# Fitting a helical minibinder to ubiquitin-related modifier 1

How do you cover exposed hydrophobic side chains when carboxylates sit right beside them? Nonpolar groups benefit from leaving water, while acids pay for burial unless they find a polar partner. That was the problem posed by this site on the ubiquitin-related modifier 1 homolog from Ecdysozoa, where leucines on the strands and a short helix lie next to an acidic loop.

Target sequence: MCDISLEFAGGAELLFESRKKQSVSLPPQDRPWTIDLLVKWLAKNLLKGNPEMFIHADGSGVRPGILVLINEIDWELLGGKDYRIQNNDSILFVSTLHGG

Starting minibinder, 64 residues: GEFEEEVERFRRFMKFRKKRYEEILKSSGISPERYERLMEKFLRALRRRFRYYVRRLKKLEKNQ

This is the structural model for those sequences.
């Protein structure tokens, strides 16, 4: 069981019913949860609206212009999409504002 | 040599990533206090990773 905290900022929350923060229990699976798998799971299970605003068109990671912060650290310093999620991680998705 | 090339490659990564990270955070509408905290953590983590990387490369160069 992997319990995590999710946060969305910069307008990304509009894709998730305007919920800026929520807790999630990721279902158990045979392989470790990575950020790449989390992003796919979010797009399938929690995302409302246009997935092109969140996930890359080729299905590999997030759209350009979205930051992923893991415990307040930029994911690129921690292995990016291949980062192995730990229990109680806090994950923040930050997008740039569109239209102010 | 290979050492200098690896250090320069990492320096370029740091420069580009710092610029992109700042750009997105500034455009996100997060509070100035949160921006400052996240930038401090980012720069500290980036510097720590650079120092570790350089030390590791120096150890390999010395052929311990």
């Amino acid at each position: 069981m992997c319990d995590i905290s999710l946060e969305f900022a910069g307008g990304a929350e509009l894709l998730f019913e305007s919920r800026k923060k929520q807790s999630v229990s990721l279902p158990p699976q045979d392989r470790p949860w990575t950020i790449d798998l989390l992003v796919k799971w979010l797009a399938k299970n929690l995302l409302k609206g246009n997935p092109e605003m969140f996930i890359h068109a080729d299905g590999s990671g997030v759209r350009p212009g979205i930051l992923v912060l893991i415990n307040e650290i930029d994911w690129e310093l921690l292995g990016g999409k291949d980062y192995r999620i730990q229990n109680n991680d806090s994950i923040l998705f930050v997008s740039t504002l569109h239209g102010g | 040599g290979e050492f200098e090339e690896e250090v320069e490659r990492f320096r370029r990564f740091m420069k580009f990533r710092k610029k992109r990270y700042e750009e997105i955070l500034k455009s996100s509408g997060i509070s100035p206090e949160r921006y400052e905290r996240l930038m401090e953590k980012f720069l500290r983590a980036l510097r720590r990773r650079f120092r570790y990387y350089v030390r590791r490369l120096k150890k390999l160069e010395k052929n311990q």

All the structures here were modelled, so every effect on binding is a prediction rather than a measurement.

The binder initially met the target with two helices. On helix 1, Tyr21, Ile24 and Leu25 gathered around target Leu67, and Arg17 paired with target Asp74. On helix 2, Leu38, Phe42 and Leu46 supplied nonpolar contacts, while Arg34, Arg37 and Lys41 paired with target glutamates. A script chose the mutations, and each variant was built from and compared with the best design so far, called the reference.

## Variant 1

Arg17Tyr with Tyr21Lys was predicted to bind far worse than the starting design. In the reference, binder Arg17 formed a salt bridge with target Asp74 and lay against Glu76, while binder Tyr21, a turn along helix 1, covered target Leu67, Leu69 and Asp74.

The variant could not be placed reliably, so its contacts were unknown. The mutations effectively exchanged a positive charge and an aromatic ring, which probably left each facing a less suitable surface.

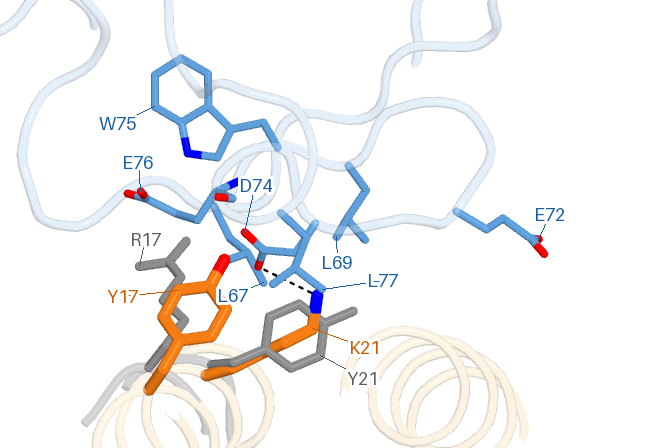
Arg17Tyr and Tyr21Lys, with old side chains in gray, new ones in orange, and target residues including Leu67, Leu69, Asp74 and Glu76 in blue. Each close-up shows one of several predicted models, with close polar atoms joined by dashes; the text follows the consensus of the predictions, so the two can differ.

## Variant 2

Phe13Tyr and Ile24Leu, both on helix 1, made predicted binding much worse. Binder Phe13 had only grazed target Glu76 and Leu77, whereas Ile24 had rested on target Gly65, Leu67 and Thr96.

No dependable complex emerged. Leucine branches farther from the backbone than isoleucine and may have fitted less well, but the added hydroxyl at position 13 could also have been responsible.

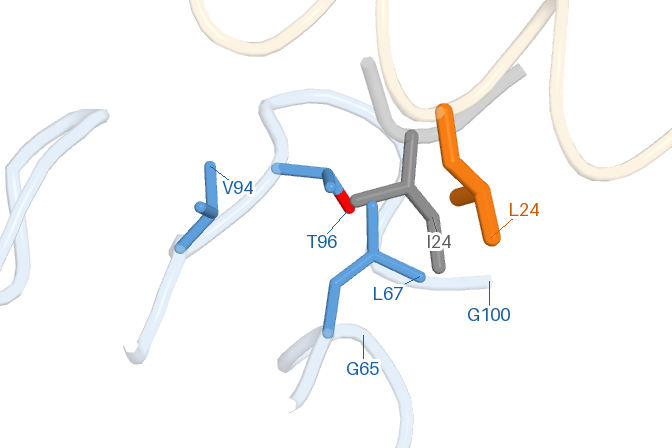
Ile24Leu beside target Gly65, Leu67, Val94 and Thr96.

## Variant 3

Combining Arg17Lys with Arg49Phe gave a design predicted to bind far worse. Lys17 kept the positive charge but formed its salt bridge with target Glu76 instead of Asp74. On helix 2, Phe49 leaned against target Leu77, where Arg49 had donated a hydrogen bond to the backbone.

Losing either original polar contact may have mattered. Lysine lacks arginine's reach and broad hydrogen-bonding group, so conserving charge need not conserve a partner.

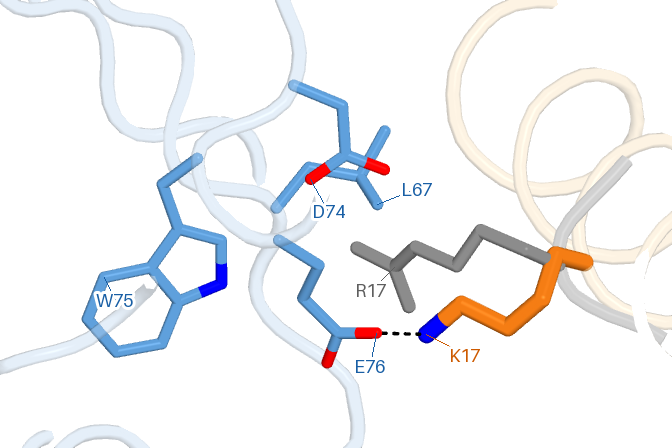
Arg17Lys with target Leu67, Asp74, Trp75 and Glu76.

## Variant 4

For Arg17Glu plus Arg20Ile, the prediction was much worse binding. Binder Arg20, on helix 1, had only brushed target Pro64 and Gly65, while Arg17 had been paired with target Asp74.

The variant's placement was uncertain. A glutamate facing target Asp74 and Glu76 would be expected to replace attraction with repulsion, although its effect was not separated from that of Ile20.

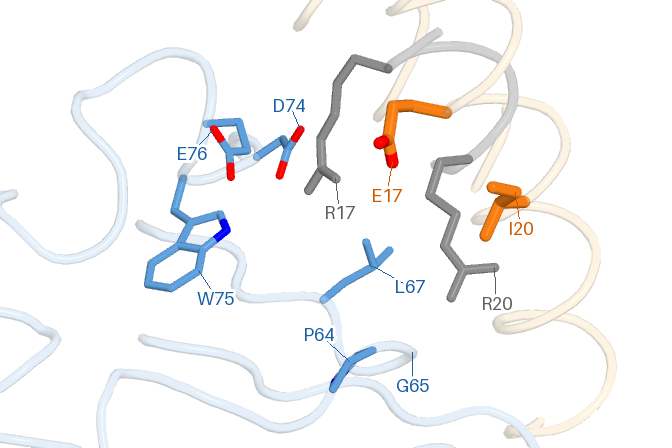
Arg17Glu and Arg20Ile laid onto the reference pose, near target Pro64, Gly65, Asp74 and Glu76.

## Variant 5

The helix 2 mutations Lys41Phe and Arg49Lys left the design predicted to bind far worse. Phe41 still touched target Glu72 and Ile73 but could not replace the lysine's salt bridge to Glu72, and binder Arg37 lost its bridge to that acid too. Lys49 gave up the hydrogen bond to the backbone of target Leu77 and found no lasting contact. The retained packing apparently could not make up for these polar losses.

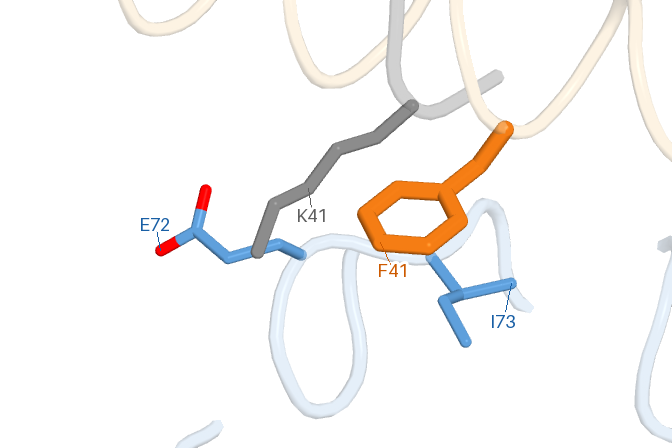
Lys41Phe next to target Glu72 and Ile73.

## Variant 6

With Tyr52Gln and Arg56Glu, the design was predicted to bind better, and it became the reference. Both positions lay toward the far end of helix 2, and neither held a steady contact with the target before or after.

The contacts therefore did not explain the gain. An effect on the helix itself or on the charge balance of this very basic binder was possible, but speculative. Both mutations were carried forward.

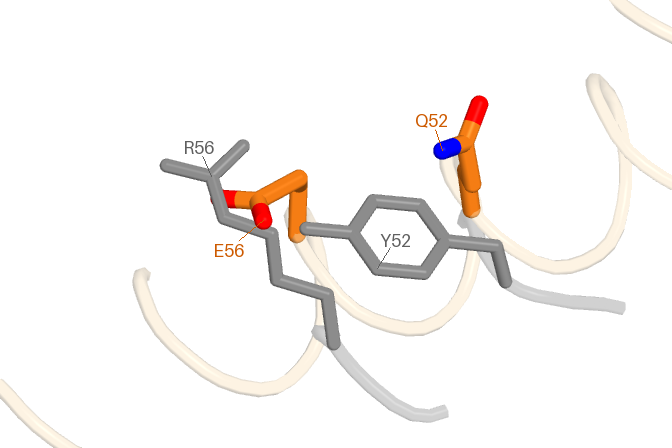
Tyr52Gln and Arg56Glu, with no target residue near enough to be drawn.

## Variant 7

Ser27His together with Leu38Glu was predicted to bind much worse than the new reference. Binder Ser27 had made only glancing contact with target Thr96, while Leu38 on helix 2 had sat against target Leu69 and Glu72.

No convincing binding arrangement was found. In the old orientation, Glu38 would have placed a carboxylate between a hydrophobic side chain and another acid, a likely penalty whatever His27 contributed.

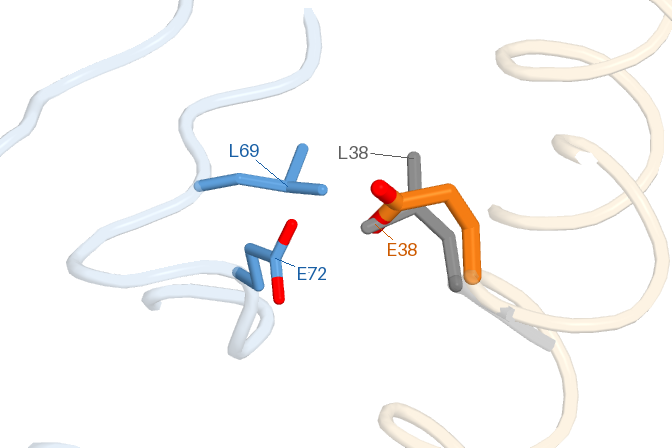
Leu38Glu superimposed on the reference pose, with target Leu69 and Glu72.

## Variant 8

Arg20Gly and Tyr21Leu brought a large drop in predicted binding. In the current reference, binder Arg20 hydrogen-bonded to the backbone of target Pro64, a contact that glycine lost. Leu21 still reached target Leu67 and Asp74, but no longer Leu69.

Leucine seemed unable to span the surface that tyrosine had covered. Glycine also tends to destabilize helices, which could have added to the cost.

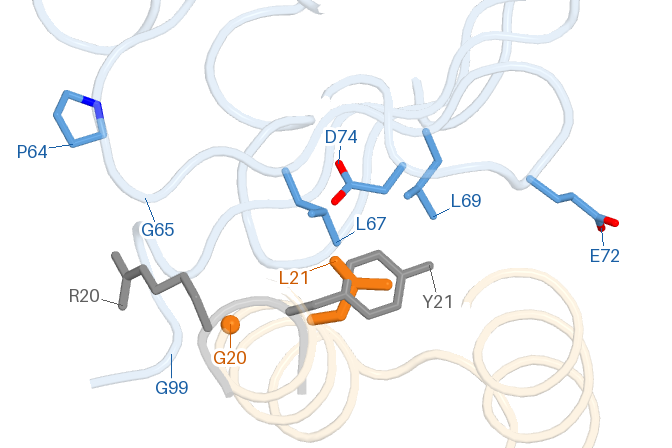
Tyr21Leu and Arg20Gly near target Pro64, Gly65, Leu67, Leu69 and Asp74.

## Variant 9

The variant carrying Leu38Phe and Phe42His was predicted to bind far worse. These neighbours on helix 2 had formed a nonpolar ridge, with Leu38 on target Leu69 and Glu72, and Phe42 on target Asp74 and Leu77.

The new complex was too uncertain to read contacts from. Extra bulk at position 38 and a smaller, more polar ring at 42 were both plausible ways to spoil the fit.

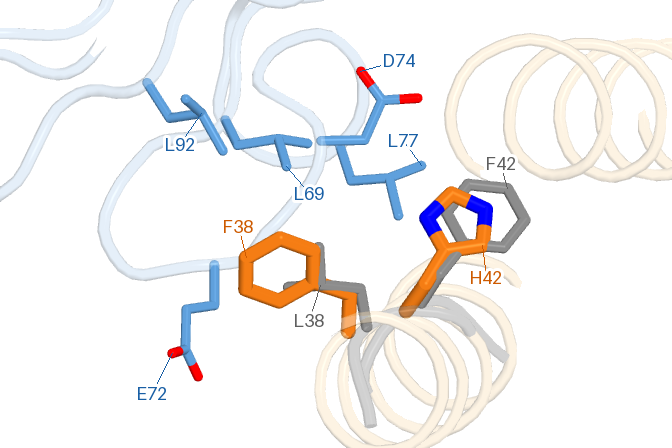
Leu38Phe and Phe42His with target Leu69, Glu72, Asp74, Leu77 and Leu92.

## Variant 10

After Arg34His and Phe42Arg, predicted binding was much worse, and the binder had no well-defined position. Binder Arg34, early in helix 2, had formed a salt bridge with target Glu7 that a shorter, mostly neutral histidine would struggle to keep.

Arginine at 42 might look attractive beside target Asp74. However, the phenylalanine had also covered target Leu77, and a flexible charged group was probably a poor substitute there.

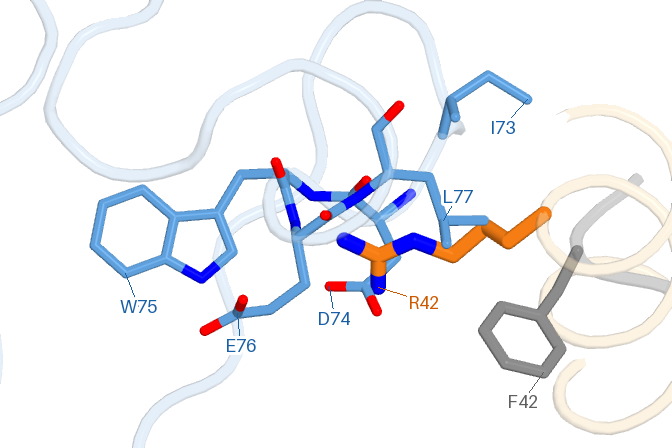
Phe42Arg laid onto the reference pose, alongside target Ile73 through Leu77.

## Variant 11

Pairing Arg17Lys with Leu38Gln also produced a design predicted to bind far worse. The mutations altered both the binder's partner for target Asp74 and its cover over target Leu69 and Glu72.

Without a trustworthy pose, the cause could only be inferred. Lys17 had missed the Asp74 bridge in variant 3, and Gln38 would have brought a polar amide against a leucine.

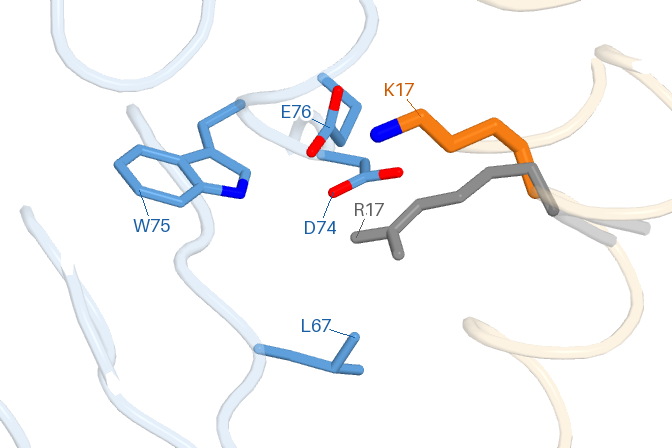
Arg17Lys overlaid on the reference pose, near target Leu67, Asp74, Trp75 and Glu76.

## Variant 12

Ile30Val plus Arg34Lys was predicted to bind worse, though by less than the earlier losses. Ile30, in the binder's connecting loop, had skimmed target Ala9, and the shorter valine made no persistent contact. Lys34 preserved the salt bridge to target Glu7, and binder Arg49 gained packing against target Leu77. These small contact changes did not clearly account for the decline.

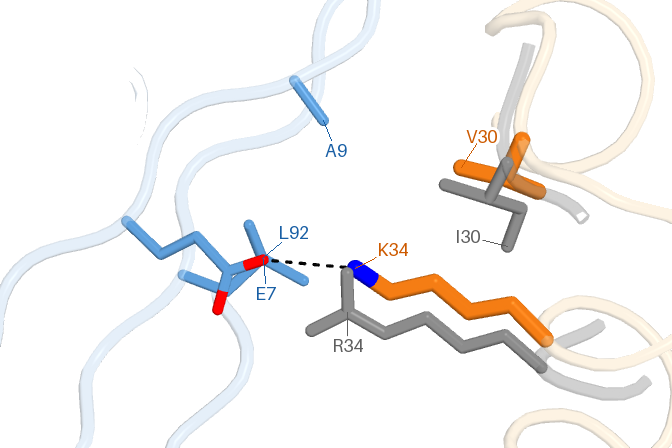
Arg34Lys and Ile30Val with target Glu7, Ala9 and Leu92.

## Variant 13

Introducing Tyr21Glu and Leu38Ile made predicted binding far worse. Ile38 kept the leucine's partners, target Leu69 and Glu72. Glu21, however, packed only against target Leu67 and brought its negative charge close to Asp74, making repulsion and lost coverage the likeliest explanation.

The surroundings shifted too. Binder Lys41 lost its hold on target Glu72, while binder Arg34 and Arg17 gained bridges to Glu72 and Glu76, respectively. Those new pairs did not rescue the design.

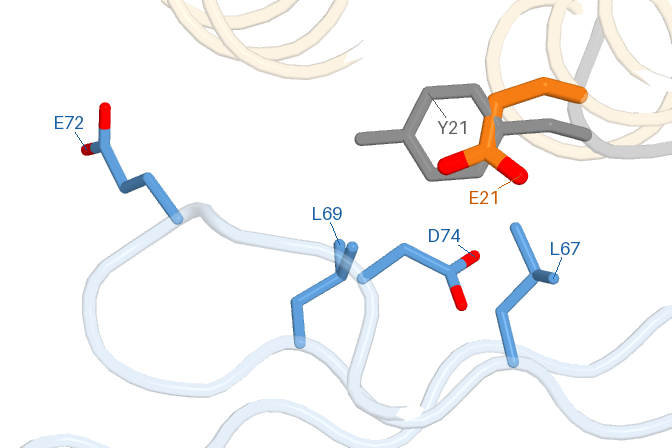
Tyr21Glu among target Leu67, Leu69, Glu72 and Asp74.

## Variant 14

Arg34Lys and Lys41Ala yielded much worse predicted binding, with no reliable model of the complex. Binder Lys41 had both lain against target Glu72 and paired with its charge, and alanine offered neither the reach nor the charge.

Arg34Lys had accompanied a milder loss in variant 12, so suspicion fell on Lys41Ala, although it was never tested alone.

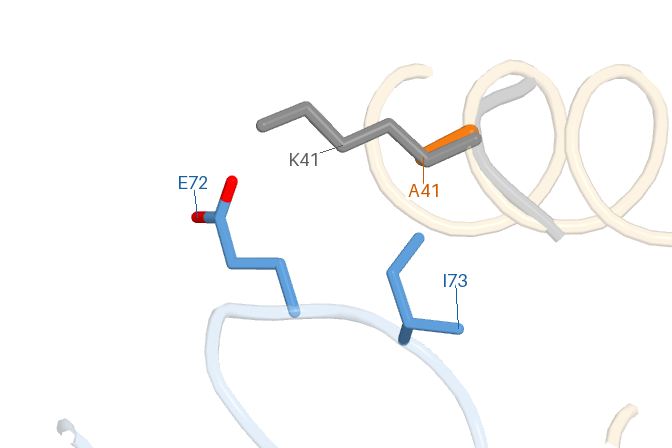
Lys41Ala placed on the reference pose, beside target Glu72 and Ile73.

## Variant 15

The combination of Ser28Thr and Leu38Phe was predicted to bind far worse. Binder Ser28, at the end of helix 1, had shared a backbone-to-backbone hydrogen bond with target Gly10.

The variant did not settle into a credible pose. Threonine could make the same bond in principle, but its branching may have disturbed the helix end. Alternatively, Phe38 may have crowded target Leu69 and Glu72, consistent with variant 9.

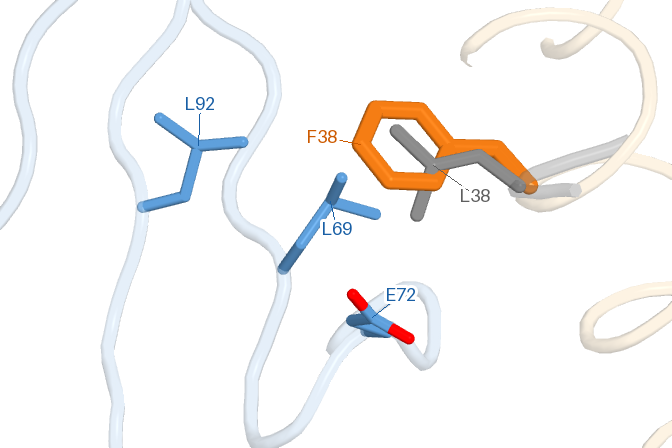
Leu38Phe with target Leu69, Glu72 and Leu92.

## Variant 16

With Tyr21Phe and Leu38Val, binding was again predicted to be much worse. The original side chains had converged on target Leu69 from different helices, and their replacements could not be located with confidence.

Both mutations kept nonpolar character, removing just a hydroxyl and one carbon. The result suggested that this region needed a particular shape, or the tyrosine hydroxyl, as well as hydrophobicity.

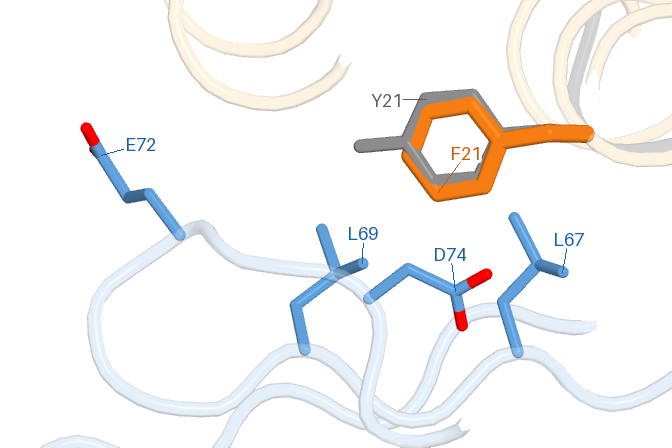
Tyr21Phe near target Leu67, Leu69, Glu72 and Asp74.

## Variant 17

Phe13Trp with Leu46Ala was predicted to bind better. Binder Phe13 had lacked a steady target contact, whereas the larger Trp13 reached from helix 1 onto target Glu76 and Leu77. Ala46 on helix 2 still touched Leu77, as the leucine had, and binder Met14 now joined in against that residue.

The indole plausibly extended the covered surface, while the smaller alanine may have made room. Neither could be credited alone, and both were carried into the new reference.

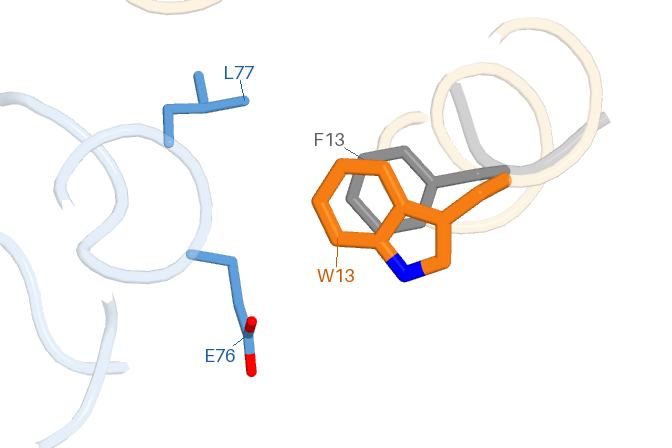
Phe13Trp beside target Glu76 and Leu77.

## Variant 18

Tyr21Trp and Leu25Val, a turn apart on helix 1, gave far worse predicted binding than the updated reference. Trp21 retained the tyrosine's partners, but Val25 fell out of contact with target Leu67 and Val94, and binder Met14 lost target Leu77.

Binder Arg20, Ile24 and Ile30 gained contacts with target Pro64, Val94 and Ala9, respectively. This suggested a shifted fit that failed to compensate for the gap at position 25.

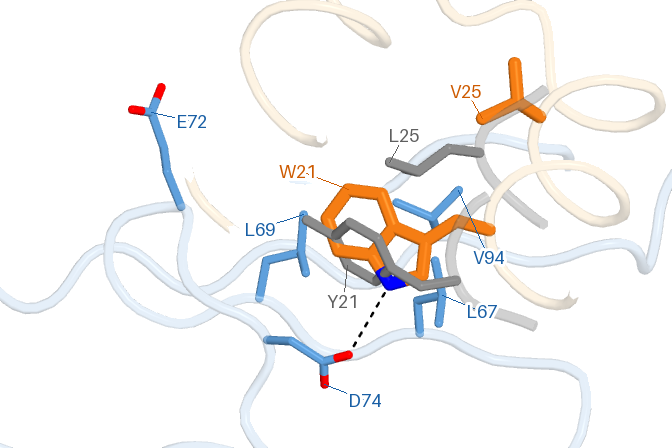
Tyr21Trp and Leu25Val with target Leu67, Leu69, Glu72, Asp74 and Val94.

## Variant 19

The design with Arg17Leu and Ala45Leu was predicted to bind worse. Leu17 stayed against target Glu76 but lost the Asp74 salt bridge. On helix 2, Leu45 kept the alanine's contact with target Ile73 and also reached Leu77.

Meanwhile, binder Trp13 and Ala46 lost their target packing, perhaps displaced by the larger residue at 45. New hydrogen bonds from binder Arg20 and Arg49 to the target backbone apparently did not offset these losses.

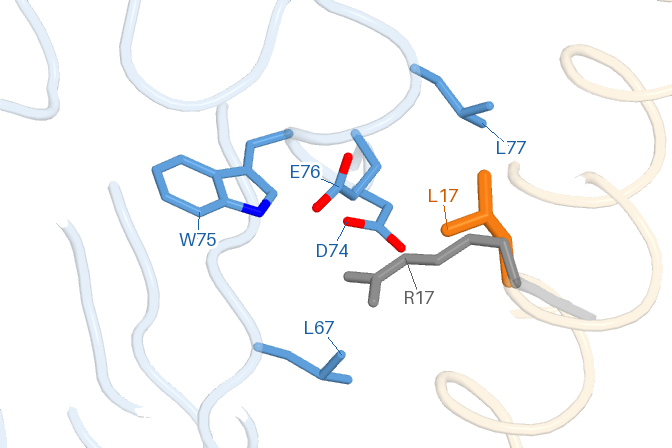
Arg17Leu near target Leu67, Asp74, Glu76 and Leu77.

## The resulting design and what the target wants

The best design overall was variant 17, which carried Phe13Trp, Leu46Ala, Tyr52Gln and Arg56Glu. It was predicted to bind better than the start, with a confidently modelled interface.

Final sequence: GEFEEEVERFRRWMKFRKKRYEEILKSSGISPERYERLMEKFLRAARRRFRQYVRELKKLEKNQ

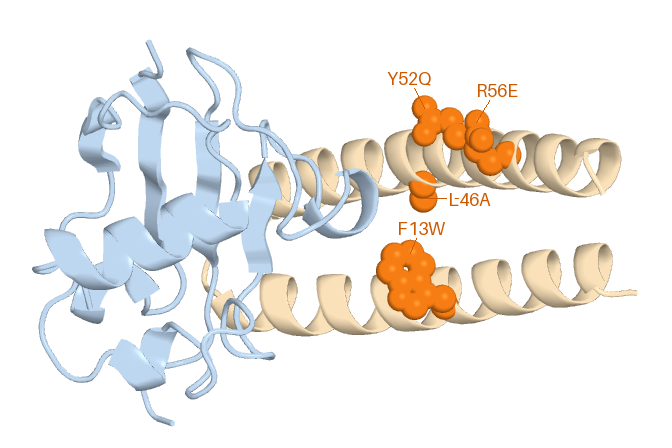
The whole final complex, with the target in pale blue, the binder in pale orange and side chains that differ from the start as orange spheres.

Because mutations came in pairs, preferences at single positions remained inferences. The predictions favored a closely fitted hydrophobic centre, with binder Tyr21, Ile24, Leu25 and Leu38 covering the strand surface around target Leu67, Leu69 and Val94. Around target Leu77, they favored aromatic Trp13 and Phe42 alongside Met14 and a small Ala46, with Ala45 against target Ile73.

For the target's acids, the favored partners were long, positive binder side chains: Arg17 for Asp74, Arg34 for Glu7, and Arg37 and Lys41 for Glu72.

The predictions argued against acids at binder positions 17, 21 and 38, polar replacements for Phe42, and trading salt bridges for nonpolar contact. Even conservative changes in the centre appeared only in variants that fared worse. The predicted gains came from changes at the rim and beyond it, which left the central packing and its surrounding charge pairs intact.